Student: The target is a PadR family transcriptional regulator from an Acidobacteriota bacterium. Where does the minibinder sit?

Tutor: On a mostly helical surface flanked by arginine-rich loops. All structures and binding effects here are computed, and none has been measured.

Student: The target sequence is: MTEPYLGEFEQTVLLAILRVGDDAYAIPILDQIHEHTGRRVARGALYTALDRLEAKGCLRSRVGEPLAERGGRARRYYTVTPGALRALKQARASLLRLWRGLEARLDSKS

The 66-residue starting binder is: PYDFEAEPPDAKEAGADFLRRYGVEVSEEVVREFFRRFLDWLERNGDDVTDDEAREARRRIARELR

Folding the sequences together gives this model.
Amino acid sequence: MTEPYLGEFEQTVLLAILRVGDDAYAIPILDQIHEHTGRRVARGALYTALDRLEAKGCLRSRVGEPLAERGGRARRYYTVTPGALRALKQARASLLRLWRGLEARLDSKS
Amino acid sequence: PYDFEAEPPDAKEAGADFLRRYGVEVSEEVVREFFRRFLDWLERNGDDVTDDEAREARRRIARELR
Repeated sequence: MTEPYLGEFEQTVLLAILRVGDDAYAIPILDQIHEHTGRRVARGALYTALDRLEAKGCLRSRVGEPLAERGGRARRYYTVTPGALRALKQARASLLRLWRGLEARLDSKS
Repeated sequence: PYDFEAEPPDAKEAGADFLRRYGVEVSEEVVREFFRRFLDWLERNGDDVTDDEAREARRRIARELR
């Protein structure tokens, strides 16, 4: 039950999924990344990361209801797994421990 | 133009892992070509593609690069 290692971009994708909430699919996920990080990420990079995250057990997916405006084709929606959420919390906690006591130095004009 | 160098390192590694799963000998050049072809396919097929269609496109590209 060792938590999976998460790269910086993988953490970004997982957090973006959590920000979208229900019905997270590729387009709103990409929008959240652009909005909150200011980085323009190619769709190909996102799709590839989503696939790897699901293969690692960090995401589950489901096929949603077919929509007439999409020619009857359904979207695949992603949910962050409990294991991935624990890994995110641990990564955050680890960095915050290293940050402790440094905020004044890093926020000031030393 | 597509800027492979700007892509996050772990996104590039995800592409490399995908290619390895399909028997492709991985190099930076091969991973770059994989992403170039996949982005090109996405551009031609628009925003309306399904994730399963996108995965099948990646599988097909991997076979071409094998």

The first round edits the binder from F to L at position 38, in helix 2, where the ring rests against target G44 and Y47. What happens?

Tutor: Predicted binding is about the same, so the baseline stays. Leucine keeps target G44 but loses Y47, suggesting that this ring contact is dispensable.

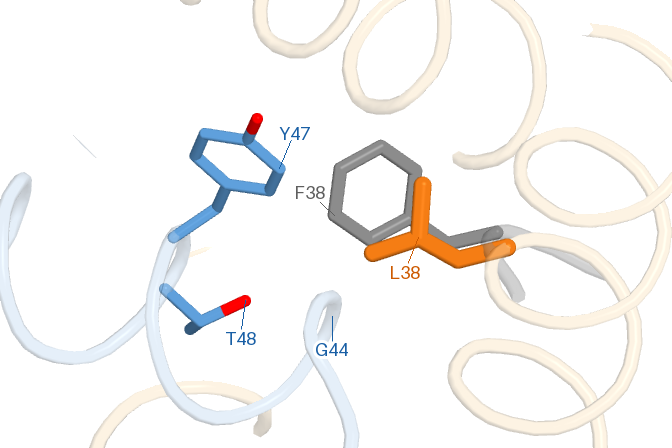
F to L at position 38 beside target G44, Y47 and T48, with the old side chain gray, the new orange and target residues blue. In every panel, a dashed line is a polar contact in that particular model; the text follows the consensus of the predictions, so the two can differ.

Student: Next come D to P at position 17 and D to N at position 52. These aspartates form salt bridges with target R52 and R76, respectively.

Tutor: The design is far less likely to bind, by the model, and has no reliable placement. Proline may disrupt helix 1, and both charges disappear, but the effects cannot be separated.

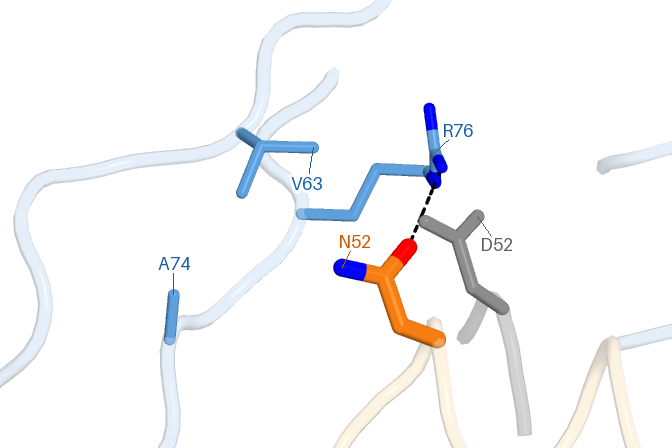
D to N at position 52, with target V63, A74 and R76.

Student: What about D to A at position 51 with R to M at position 58, in helix 3? Binder D51 touches target Y47, R76 and Y78, hydrogen bonding to the last. Binder R58 touches target Y47 and pairs with target D51.

Tutor: Together they are predicted to stabilize the complex, and both enter the baseline. Alanine keeps the same neighbors without the hydrogen bond, while methionine meets target T48. Neither edit can be credited alone.

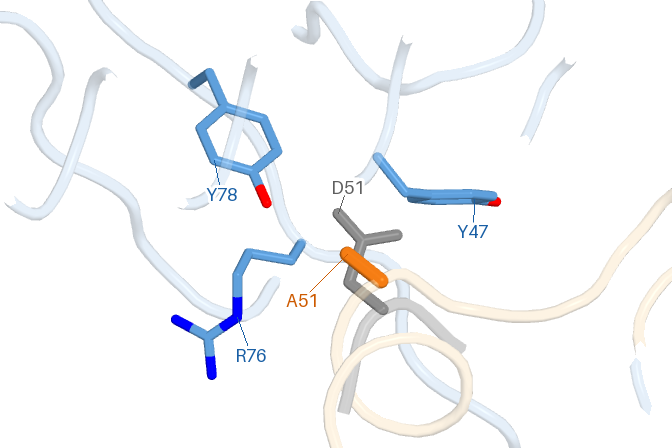
D to A at position 51, with target Y47, R76 and Y78.

Student: And A to Q at position 51, where alanine touches target Y47, R76 and Y78?

Tutor: This is predicted to bind more tightly and becomes the baseline. Glutamine retains those contacts, reaches target L50 and hydrogen bonds to the backbone of target Y47. Its longer polar side chain probably fills the site better.

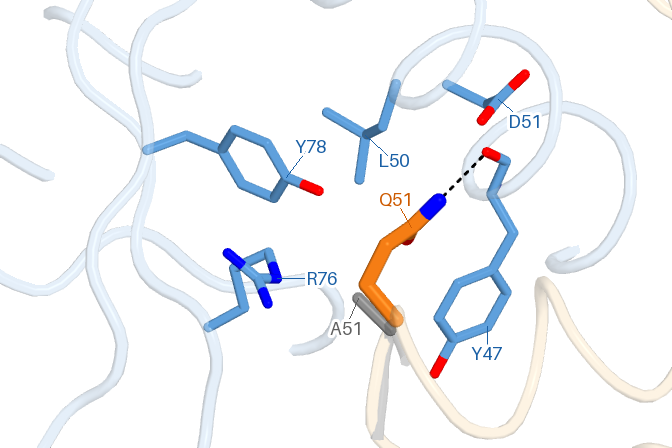
A to Q at position 51, with target Y47, L50, R76 and Y78.

Student: Nearby is A to E at position 54. That alanine lies against target Y47.

Tutor: Much weaker binding is predicted. Glutamate gains a salt bridge to target R43 and a hydrogen bond to target Y47, yet binder L39 loses its contacts with target A42, R43 and G44. The extra bulk may displace helix 2.

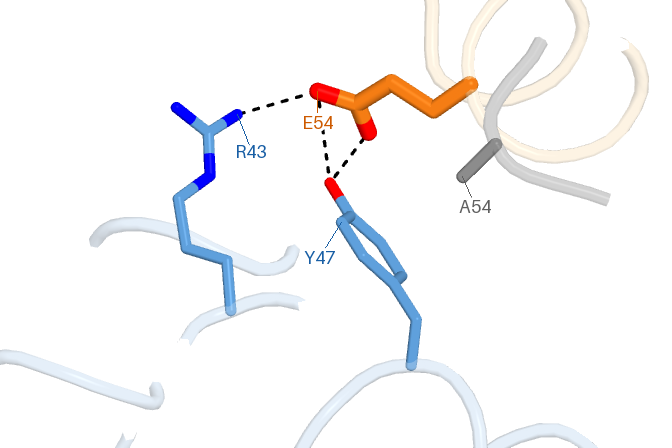
A to E at position 54, with target R43 and Y47.

Student: What of Q to E at position 51, whose glutamine contacts target Y47, L50, R76 and Y78?

Tutor: Modeled binding holds level, and glutamine stays. Glutamate bonds to the backbone of target A26 and R76 and pairs with target R75, perhaps offsetting the contacts it gives up.

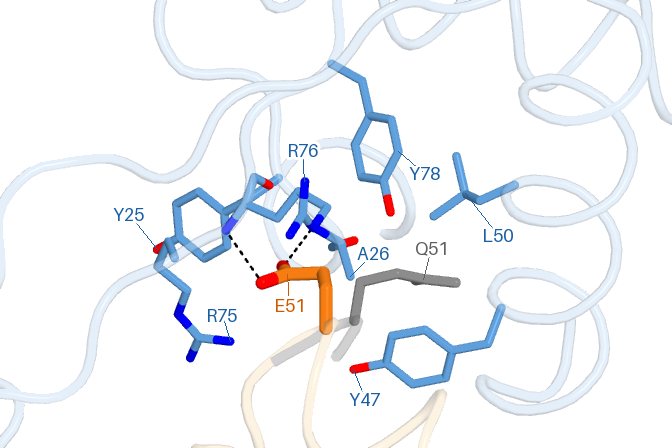
Q to E at position 51, with target A26, Y47, R75 and R76.

Student: Then L to I at position 39, in helix 2? Leucine sits against target A42, R43 and G44.

Tutor: The edit is predicted to stabilize the complex and joins the baseline. Isoleucine only grazes target A42 and G44, so the contacts do not explain the gain.

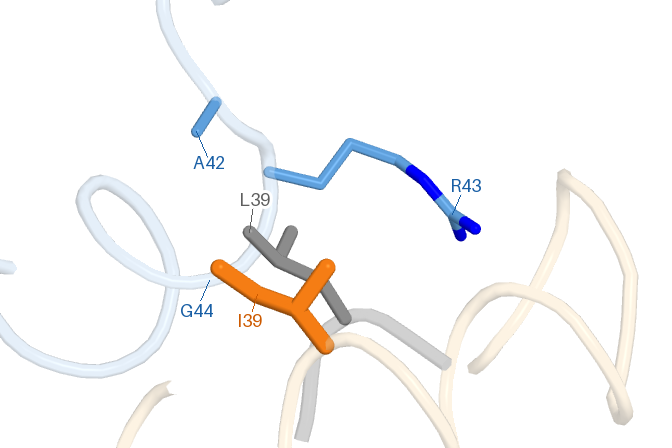
L to I at position 39, with target A42, R43 and G44.

Student: In helix 1 comes D to R at position 10. Aspartate touches target G7 and F9 and bonds to the backbone of target E8, F9 and E10, close to E10's negative charge.

Tutor: The design is predicted to bind more weakly. Arginine lies along target Y5, G7, F9 and E10, but loses the backbone bonds and approaches positive target R52. A short hydrogen bond acceptor probably suits these backbone amides better.

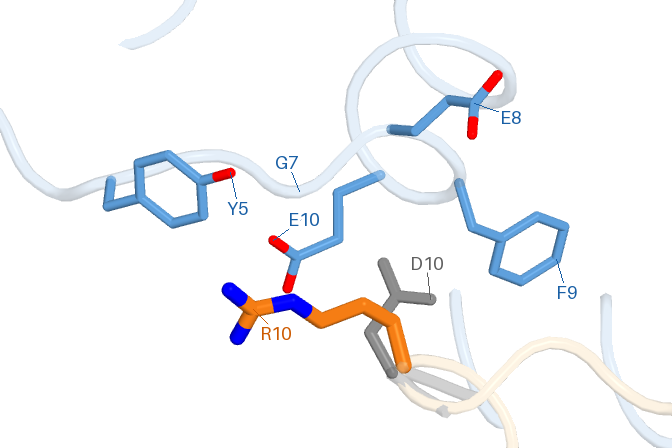
D to R at position 10, with target Y5, G7, E8, F9 and E10.

Student: How about A to D at position 14 with T to Q at position 50? Alanine contacts target T48 and R52, while threonine brushes target Y47, R70, R73 and A74.

Tutor: The pair is predicted to destabilize the complex. Glutamine bonds to the backbone of target A74, but aspartate sits near target E10. Charge repulsion is plausible, though not isolated.

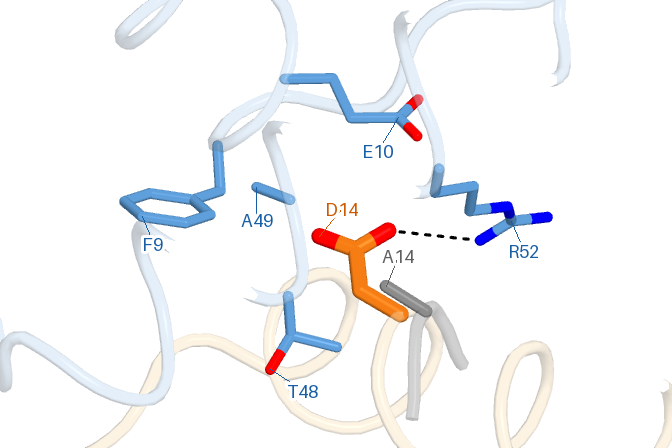
A to D at position 14, with target E10, T48, A49 and R52.

Student: Now Q to A at position 51, where glutamine bonds to the backbone of target Y47 and touches target L50, R76 and Y78?

Tutor: Binding is less likely, by the model. Alanine loses the bond and target L50, supporting the idea that reach matters here.

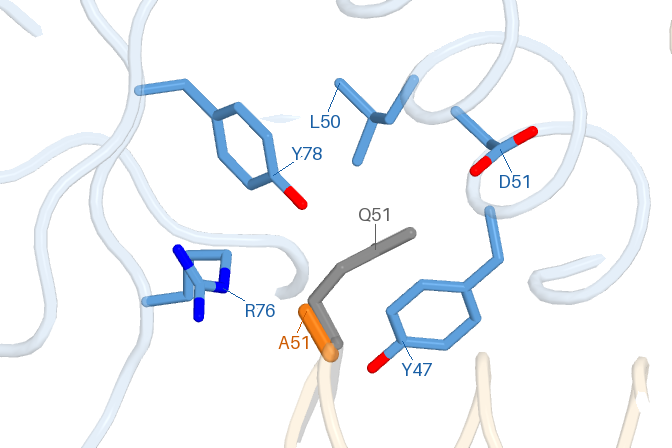
Q to A at position 51, with target Y47, L50, R76 and Y78.

Student: This round combines P to Y at position 8 and L to F at position 42. Proline touches target F9, and leucine touches target R43 and Y47, with a backbone bond to R43.

Tutor: The result is predicted to bind far more weakly. Tyrosine adds target R39 and V41, and phenylalanine adds target G44, while binder Q51 loses target L50. Either ring might disturb the fit, but the contacts leave the cause unclear.

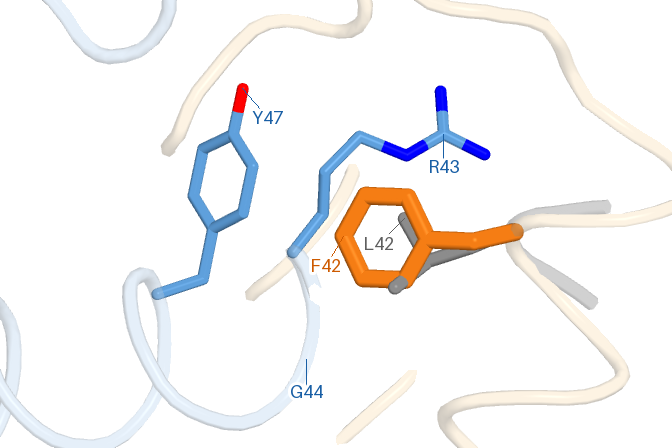
L to F at position 42, with target R43, G44 and Y47.

Student: What about V to Q at position 49 with E to W at position 53? Valine nestles against target Y47 and makes a backbone bond to it, while glutamate pairs with target R73.

Tutor: They are predicted to destabilize the complex greatly. Glutamine scarcely reaches target Y47, tryptophan meets target R73 without a salt bridge, and binder D48 and Q51 lose hydrogen bonds. The loop probably shifts, through either edit or both.

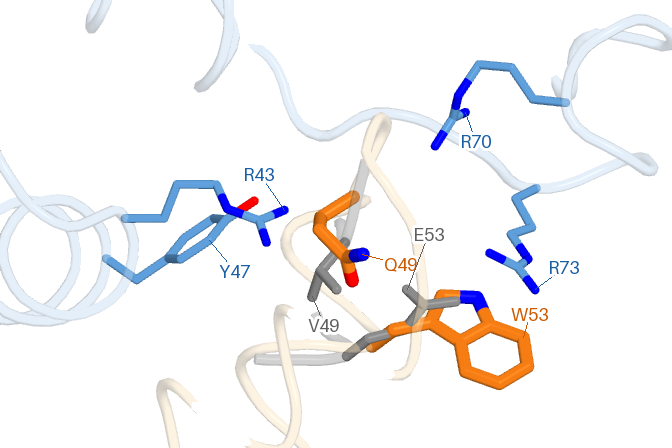
V to Q at position 49 and E to W at position 53, with target Y47, R70 and R73.

Student: And F to Y at position 4, a loop residue with no lasting target contact?

Tutor: Predicted binding is essentially unchanged, and the edit is dropped. Tyrosine finds no steady partner either.

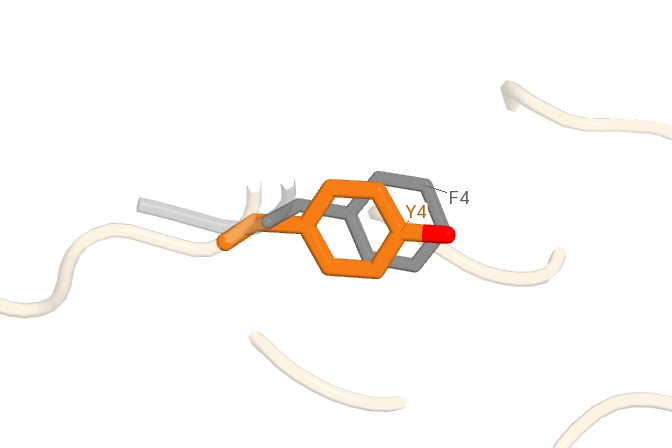
F to Y at position 4, with no target residue near enough to draw.

Student: Next is R to I at position 21, where arginine forms a salt bridge with target D51.

Tutor: The design is about as likely to bind, by the model, so arginine remains. Isoleucine skims target R52, which binder F18 now touches. The salt bridge seems expendable.

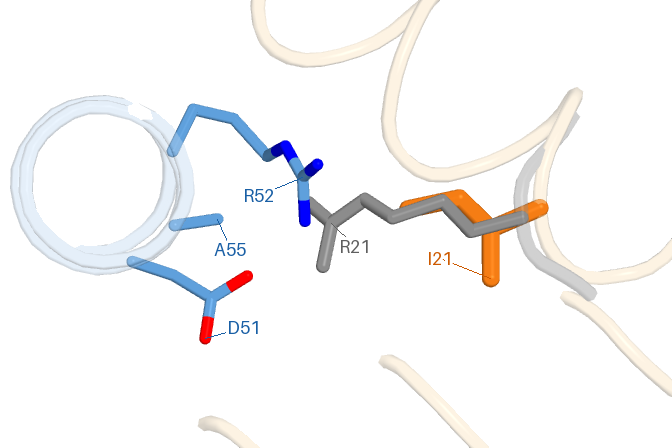
R to I at position 21, with target D51, R52 and A55.

Student: What does L to V at position 42 do? Leucine contacts target R43 and Y47, with its backbone bonded to R43.

Tutor: It leaves predicted stability about level, and the baseline stands. Valine keeps both neighbors but loses the bond. A new salt bridge from binder D47 to target R43 may compensate.

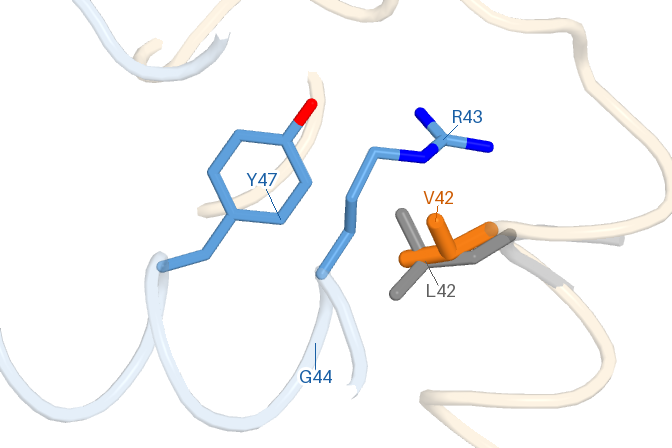
L to V at position 42, with target R43, G44 and Y47.

Student: And D to L at position 48? This loop aspartate touches target I27, pairs with target R70 and R75, and makes backbone bonds to target R70 and R73.

Tutor: It is predicted to bind more weakly. Only the backbone bond to target R70 survives, suggesting that this arginine cluster favors a negative partner.

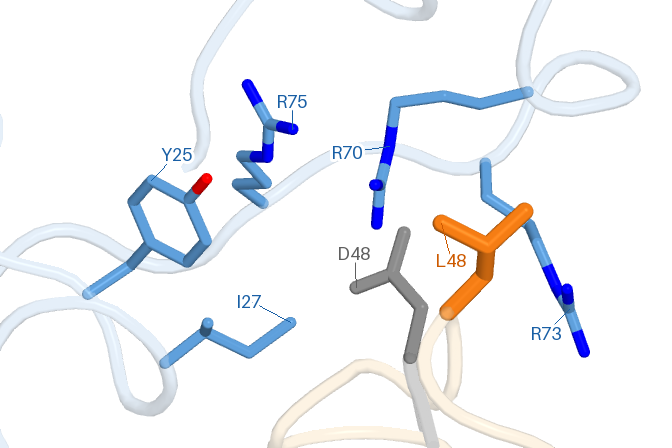
D to L at position 48, with target I27, R70, R73 and R75.

Student: Which design comes out best?

Tutor: The one carrying D to Q at position 51, R to M at position 58 and L to I at position 39. It is predicted to bind far more tightly than the start: PYDFEAEPPDAKEAGADFLRRYGVEVSEEVVREFFRRFIDWLERNGDDVTQDEAREAMRRIARELR

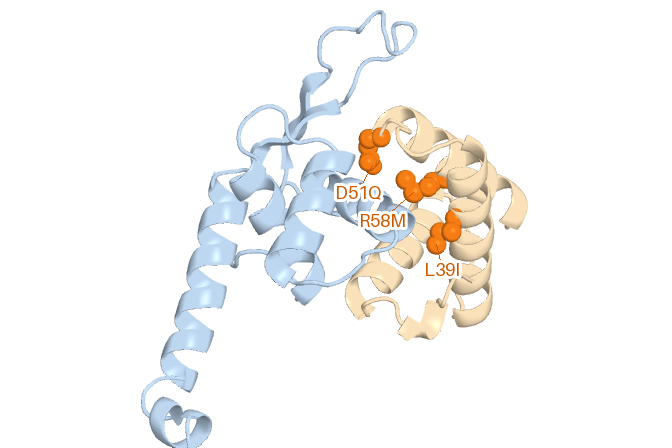
The final complex, with the target pale blue, the binder pale orange and side chains that differ from the start as orange spheres.

Student: So what does this target want from a binder?

Tutor: The predictions favor surrounding target Y47 with a long polar side chain at binder position 51, a small one at 54 and probably modest hydrophobic ones at 42 and 49. They favor aspartate at binder position 10 for the target's backbone, and at 48 for its arginines. The best design also has I39 and M58, and keeps acids at 17, 52 and 53 facing target arginines, although 58 and those acids change only in paired edits.

The predictions argue against arginine at binder position 10, leucine at 48 and glutamate at 54. With less certain blame, they also disfavor proline at 17, an acid at 14 and large rings at 8, 42 or 53. Extra contacts do not ensure tighter predicted binding, especially when neighboring residues lose theirs.